Engineer: What is the starting design, and how does it sit? The binder is a 94-residue minibinder, and the target is a Fis family transcriptional regulator from Burkholderia sp. 8Y, possibly one domain of it.

Target sequence: MLLPLPIETASKMSLAIHIALAACRREGSGTAYQFNELLRVLYMTLFLQENGFGALPLELYARAEKNLNGCLSRGKQGDHWFIDAETAAVLEQVLRLHDEQLRRITNRDLTAARERLEGFIKSARVSPLPDEVRLAVLEVQANSRPS

Starting binder sequence: KSLQDYKDEIEELAKNNPDSEEVLETMIEYLEEILDEKVDEIEDEDKKEEVKGLIDALKDVLEFAIDKGDLSQEAKEEYVSLFKMLVDLIKSQI

Predicted complex (target, then binder):
């Protein structure tokens, strides 16, 4: 549990996620499974950051979460599992950090983050992010010019 | 043909060929060859099935890109990067 991730394991995880991003950034190509993998990696990256691996602004995570929840809602209504160019650019930053995390963390670090994700999924919480950060992002969006 | 040869050939083809559709079609052809001729060299059955899944997923993205004409230089570079990562992963399993 204190050993670093095998290079093969990290490489497989990274490749799967980058393929999922490639599919979902193209309208009509992504699947529900691939989209859910992107959501999982967003939260996994956040949890690993909170354990000392990385320093992306929380506002970046909140913007990605908001946009992915919008895409999730459309996908559940039968639209494509599609993310726009702005969201894809944010996710590229997240995936770069996640790739760095995979090269640095141990199996213990990964397991702890997965347990946090499972706990969040089972909870009644809508987000693992602080309400202040989430509300600030939603408020900025509500005040912005549409179009 | 070795796994490294597939990787090197795609790099050269993408660099020298302005016809992005041909590059993507060649990647699909090479993925099919790798699936048929190299993946069985992986001894671990679970790892073999995971690699097959990744090959299929990348083929699906490439086939969709060709069908919809998503053939910009930026898209081509992304697909080539994914192909190279997949080949490197398979090499590590053998």
């Amino acid at each position: 549990m204190l050993l670093p991730l095998p290079i093969e394991t990290a490489s497989k995880m990274s490749l799967a996620i980058h393929i999922a991003l490639a599919a979902c950034r193209r309208e009509g190509s992504g699947t529900a499974y691939q989209f859910n993998e992107l959501l999982r990696v967003l939260y996994m990256t956040l949890f690993l950051q909170e354990n000392g691996f990385g320093a992306l602004p929380l506002e970046l995570y909140a913007r990605a979460e908001k946009n992915l929840n919008g895409c999730l809602s459309r996908g559940k209504q039968g639209d494509h599992w599609f993310i726009d160019a702005e969201t894809a650019a944010v996710l590229e930053q997240v995936l770069r950090l996640h790739d760095e995390q995979l090269r640095r963390i141990t199996n213990r670090d990964l397991t702890a983050a997965r347990e946090r994700l499972e706990g969040f999924i089972k909870s009644a919480r809508v987000s693992p992010l602080p309400d202040e950060v989430r509300l600030a992002v939603l408020e900025v969006q509500a005040n912005s010019r549409p179009s | 043909k070795s796994l490294q040869d597939y990787k090197d050939e795609i790099e050269e083809l993408a660099k020298n060929n302005p016809d992005s559709e041909e590059v993507l079609e060649t990647m699909i052809e090479y993925l099919e060859e790798i699936l048929d001729e190299k993946v069985d060299e992986i001894e671990d059955e679970d790892k073999k099935e995971e690699v097959k899944g990744l090959i299929d997923a990348l083929k699906d993205v490439l086939e969709f890109a060709i069908d919809k004409g998503d053939l910009s230089q930026e898209a081509k570079e992304e697909y080539v990067s994914l192909f190279k990562m997949l080949v490197d992963l398979i090499k590590s399993q053998i």

Analyst: The structures and outcomes here are unverified model predictions, not measurements. Binder helices 3 and 4 lie against a target helix and the loop after it. Binder L54, V61, L82, M85 and L86 cover the target's hydrophobic L15, A16, I19 and A23. At one end, binder E50 and L89 meet target K12. At the other, binder D70, E78 and Y79 surround target R26, and F64 rests on the loop.

Engineer: Does E22K+A57E improve binding, or is it a liability?

Analyst: It's predicted to be a major liability. Binder E22 has no steady target contact, A57 grazes target I19, and the variant has no reliable pose. A charge beside hydrophobic I19 may be costly, but the substitutions aren't tested separately.

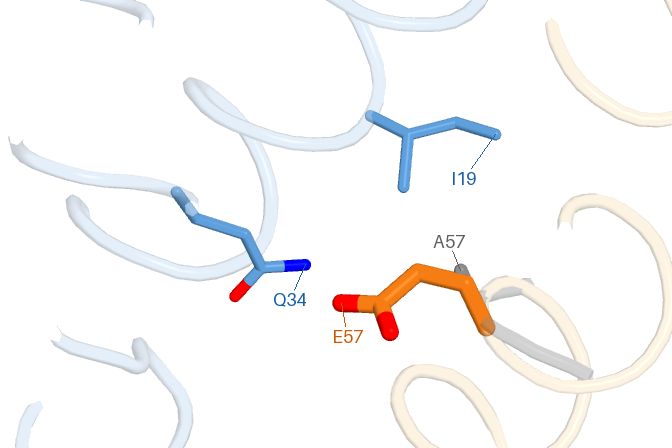
A57E overlaid on the earlier pose near target I19 and Q34, with the old side chain gray, the new one orange and target residues blue. Only one of the repeated predictions is pictured each time, with dashes for its possible hydrogen bonds; a bond that most other predictions lack is treated as absent in the text.

Engineer: How would E78Y+L82D change engagement with the target?

Analyst: It's expected to weaken it sharply, leaving the placement uncertain. Binder E78 gives up the charge that pairs with target R26, and a carboxylate replaces the leucine lying against target H18 and I19. Either could hurt.

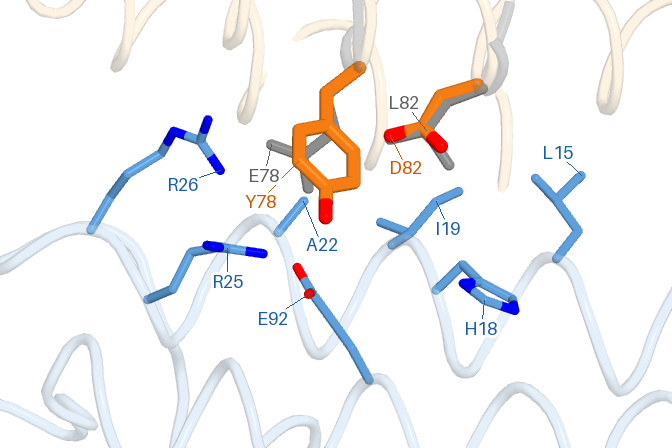
E78Y+L82D overlaid on the earlier pose near target H18, I19 and R26.

Engineer: Does L54D+E78Q raise, lower or preserve binding?

Analyst: It lowers predicted binding greatly, and no clear pose emerges. Aspartate is a poor substitute for the leucine covering target A16, and neutral glutamine cannot form a salt bridge with target R26. Their shares of the loss are unknown.

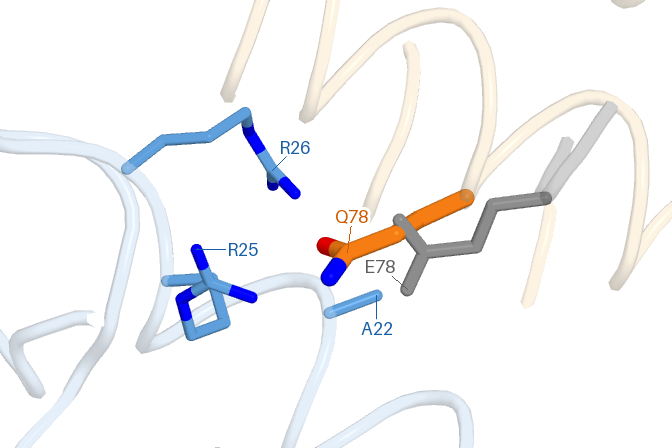
E78Q beside target A22, R25 and R26.

Engineer: Is V61L+D70Y a help or a liability?

Analyst: A predicted liability, again without a dependable pose. Leucine may crowd target A23, where valine fits, while tyrosine removes binder D70's charge pairing with target R26.

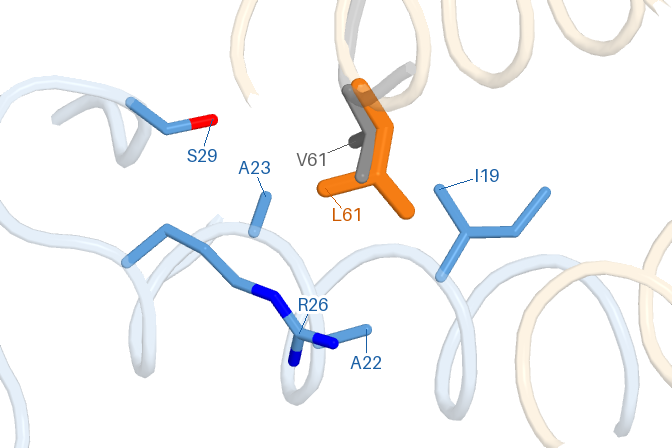
V61L near target I19, A22 and A23.

Engineer: What would V61A alone do to engagement?

Analyst: In the model it weakens it severely. Binder V61 sits against target A23, and with alanine the complex has no convincing arrangement. Alanine probably leaves a gap, so this spot may call for something valine's size.

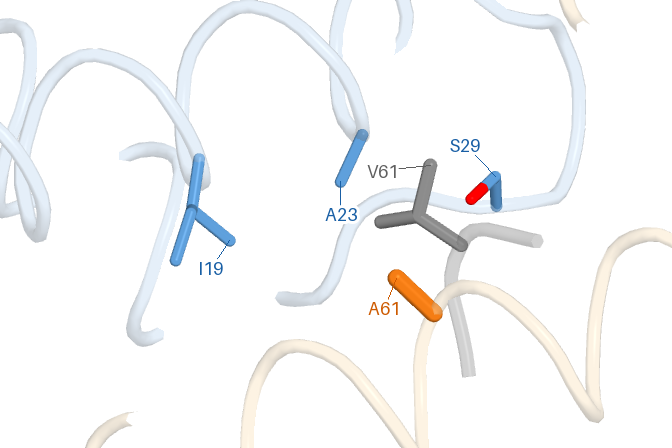
V61A near target I19, A23 and S29.

Engineer: Where does K59I+M85T take binding?

Analyst: Far lower, by prediction, with the pose unresolved. Binder K59 has no consistent partner, but M85 lies on target L15. Short threonine may not reach as far, though K59I could also contribute.

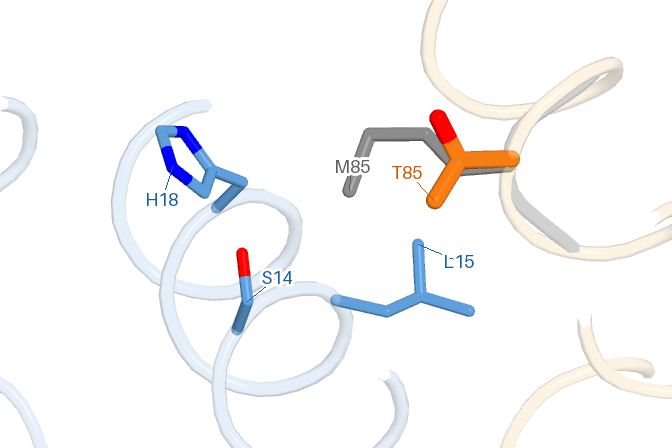
M85T overlaid on the earlier pose near target S14, L15 and H18.

Engineer: Does L82H improve binding or cost it?

Analyst: It's expected to cost a great deal. Leucine nestles against target H18 and I19, whereas histidine yields no trustworthy pose. A flat, polar ring probably matches that patch poorly. None of these substitutions is kept, so the parent sequence is still the starting one.

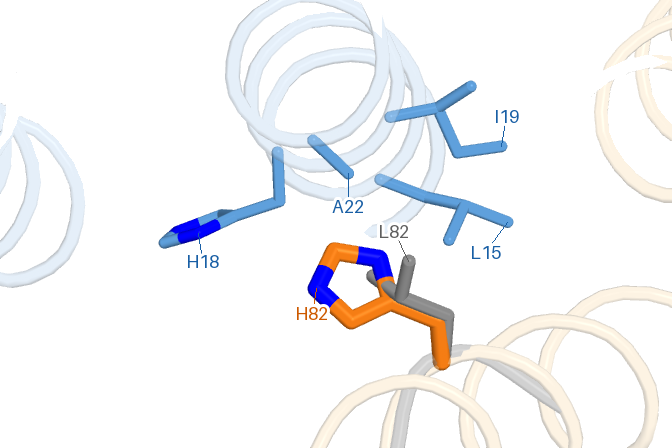
L82H overlaid on the earlier pose near target L15, H18 and I19.

Engineer: How would F64A+L89W affect engagement?

Analyst: It's predicted to strengthen it, and both substitutions enter the parent sequence. Binder L89 leans on target K12. Tryptophan keeps that contact, extends to L15 and hydrogen-bonds to the backbone of E8, as its broad ring and NH group allow.

Binder F64 covers target E27, G28 and S29, while alanine only brushes that loop, and binder V61 now also reaches target A22. The gain could come from the added ring, a less crowded loop, or both.

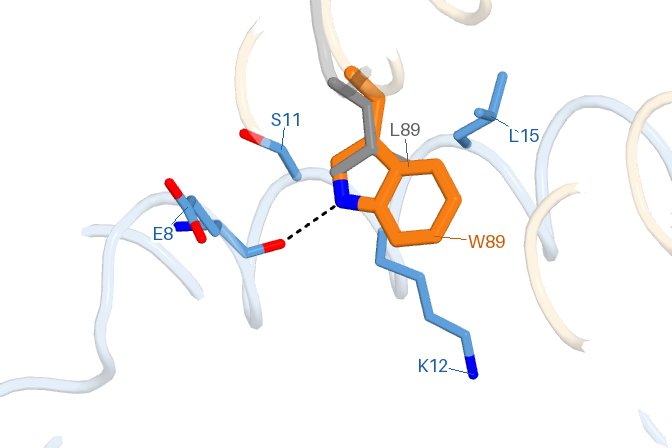
L89W among target E8, S11, K12 and L15.

Engineer: Does M85R raise, lower or preserve binding?

Analyst: It raises predicted binding and is carried forward. Like methionine, arginine lies along target L15, but it adds a hydrogen bond to target S14. Its long stem seems to maintain the packing while its tip finds a polar partner.

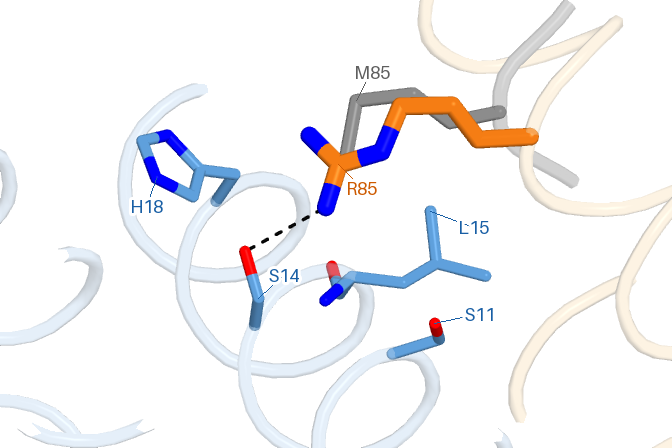
M85R near target S11, S14, L15 and H18.

Engineer: Is A75S an improvement or a liability?

Analyst: A large liability in the prediction, so it's dropped. Alanine and serine both just graze target R26 from binder helix 4, and the contacts don't explain the loss.

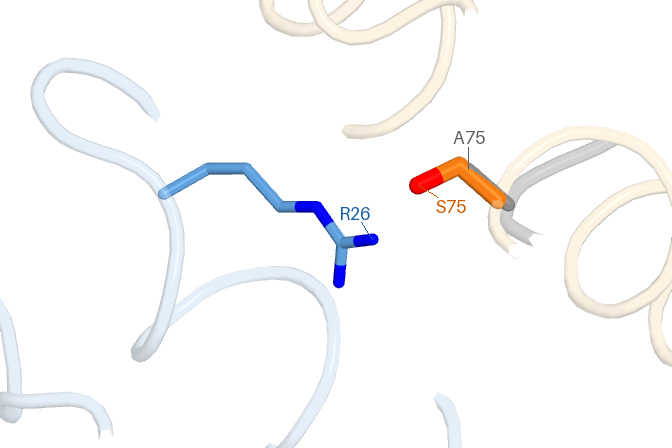
A75S beside target R26.

Engineer: How would L82I change engagement?

Analyst: It's expected to weaken it greatly, and leucine stays. Isoleucine holds on to target I19 but misses H18 in this model. It is similarly hydrophobic but branches closer to the backbone, which suggests that shape matters here too.

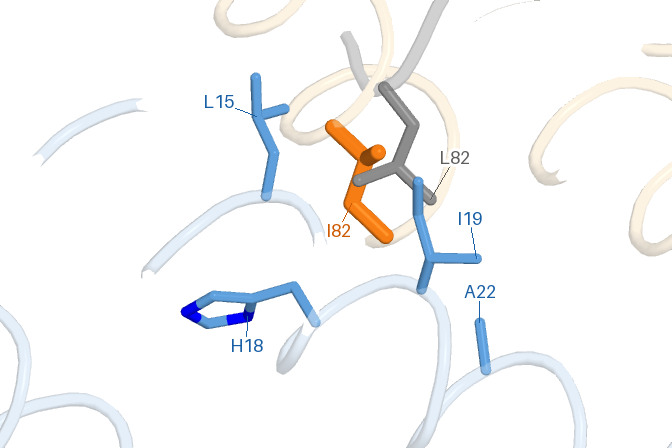
L82I near target L15, H18, I19 and A22.

Engineer: Does A57Q+D60N move binding up, down or neither?

Analyst: Up, as modelled, and both join the parent sequence. Binder A57 only skims target I19 and Q34, whereas glutamine reaches Q34 with a hydrogen bond and brings no charge. At binder position 60, aspartate and asparagine alike brush target S29. The new bond is a plausible cause, but removing the aspartate's charge may matter too.

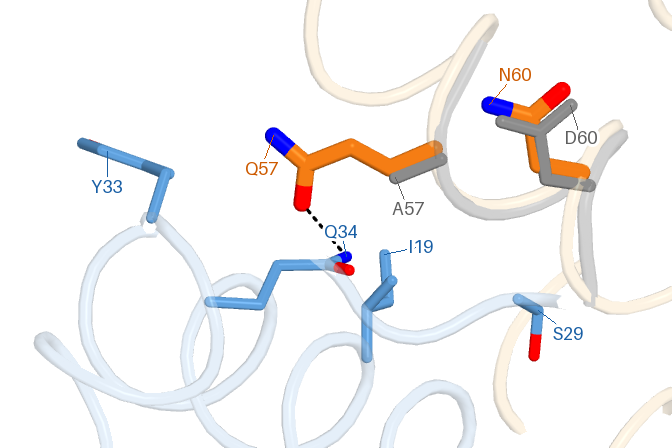
A57Q+D60N near target I19, S29, Y33 and Q34.

Engineer: Does E50D+G53F improve binding, or is it a liability?

Analyst: Neither; it's predicted to be about neutral and isn't kept. Aspartate retains the salt bridge to target K12 and also packs against it. Phenylalanine reaches target Y33 where glycine has no steady contact, and binder W89 picks up target S11. Extra contact need not bring a net gain.

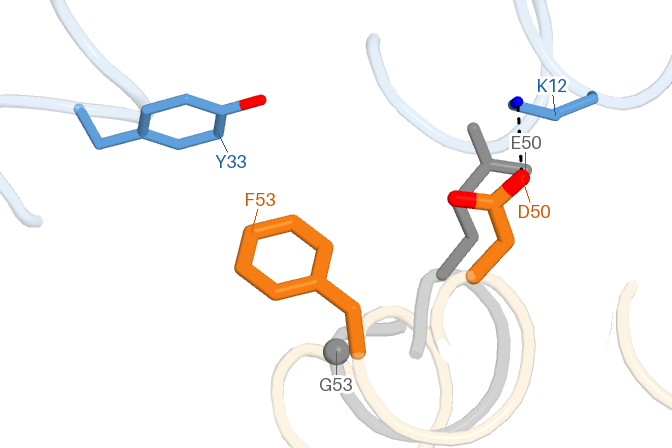
E50D+G53F with target K12 and Y33.

Engineer: What does E50D alone do to engagement?

Analyst: It leaves computed engagement about unchanged, so the parent sequence stands. The salt bridge to target K12 persists, suggesting that either acid serves. Binder W89 touches target S11 and regains its intermittent bond to the E8 backbone, while binder Q57 loses its bond to target Q34. Comparing this step with the previous one, G53F appears to add little.

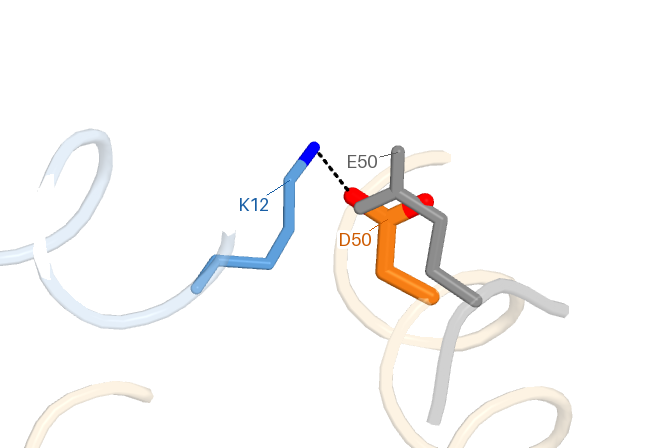
E50D beside target K12.

Engineer: Does E78D+W89F raise, lower or preserve binding?

Analyst: It lowers predicted binding and is set aside. Aspartate keeps the charge but loses the salt bridge to target R26, presumably for lack of reach. Phenylalanine still lies on target K12, and binder S92 gains contact with target E8, but the smaller ring has no hydrogen-bond donor. Either substitution could be responsible.

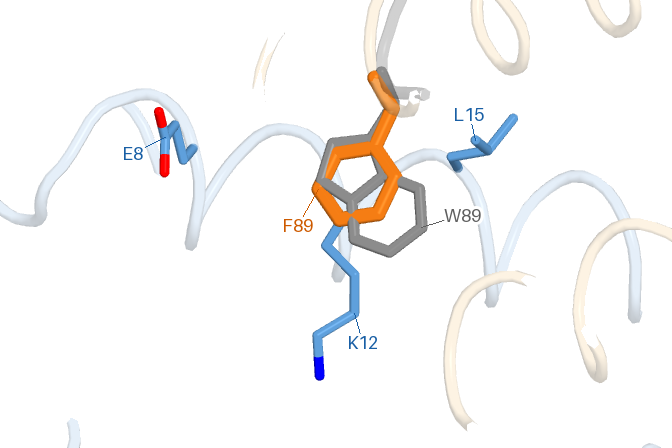
W89F near target E8, K12 and L15.

Engineer: Does Y79F+L82V help or hinder binding?

Analyst: It's expected to hinder it badly, and isn't adopted. Phenylalanine stays against target R26 but lacks the hydroxyl for tyrosine's hydrogen bond. Valine keeps target I19 and loses H18. Binder R85 also leaves target L15 and pairs with target D99, while W89 contacts L15. That rearrangement evidently doesn't compensate.

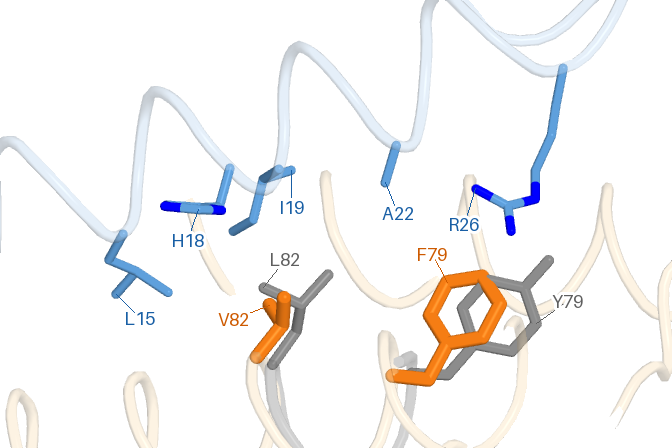
Y79F+L82V near target H18, I19 and R26.

Engineer: How would E78Y+L82I change engagement?

Analyst: The prediction is much weaker engagement. Tyrosine trades the salt bridge with target R26 for packing on target H18 and hydrogen bonds to it, including to its backbone. Isoleucine touches both H18 and I19 this time. However, binder D70 loses its salt bridge to R26, and Y79 its packing there. Loosening that cluster may contribute, although L82I is already very costly alone.

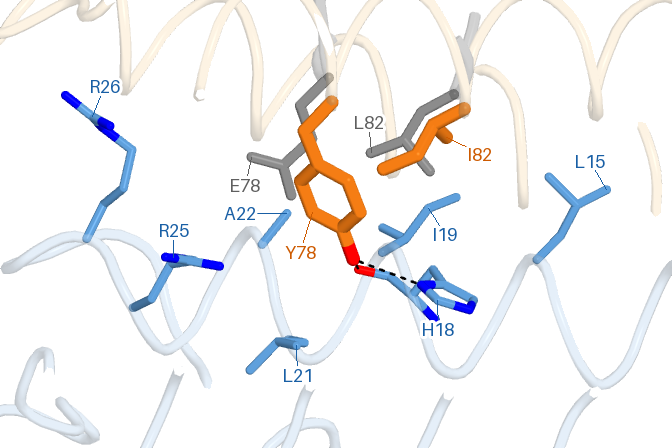
E78Y+L82I near target H18, I19, R25 and R26.

Engineer: Which design comes out best overall?

Analyst: The one carrying A57Q+D60N+F64A+M85R+W89, where the tryptophan comes from L89W. It's predicted to bind far better than the start, with a confidently modelled interface.

Final binder sequence: KSLQDYKDEIEELAKNNPDSEEVLETMIEYLEEILDEKVDEIEDEDKKEEVKGLIDQLKNVLEAAIDKGDLSQEAKEEYVSLFKRLVDWIKSQI

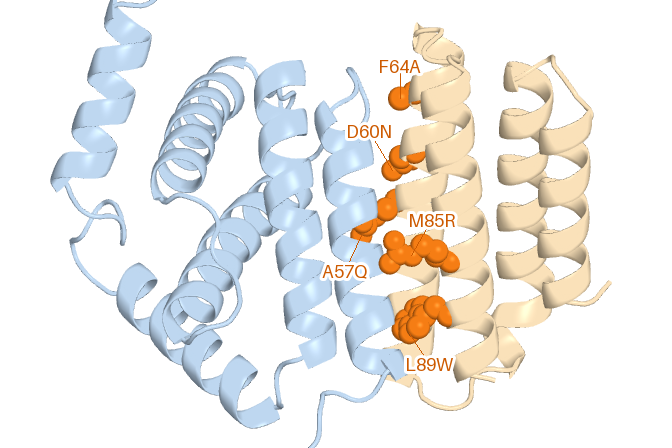
The whole final complex, with the target pale blue, the binder pale orange and side chains that differ from the start as orange spheres.

Engineer: What does this target want from a binder?

Analyst: The predictions favor a closely fitted hydrophobic center: binder L54 on target A16, V61 on A22 and A23, L86 on L15, and L82 on H18 and I19. Every replacement tried at 61 or 82 belongs to a poorer design, and the single substitutions V61A, L82H and L82I are each very costly.

Around target R26, they favor keeping binder D70 and E78 as acids, Y79 with its hydroxyl, and A75 as alanine. Near target K12, either acid works at binder 50. At the edges, they favor side chains that reach polar partners, with binder R85 bonding to target S14 while covering L15. Binder Q57 reaching target Q34 and W89 lying on target K12 are also favored, but only as tested, alongside N60 and A64 respectively.

The predictions argue against putting charges on the hydrophobic patch, reshaping the side chains that fill it, or trading the grip on target R26 for new contacts elsewhere.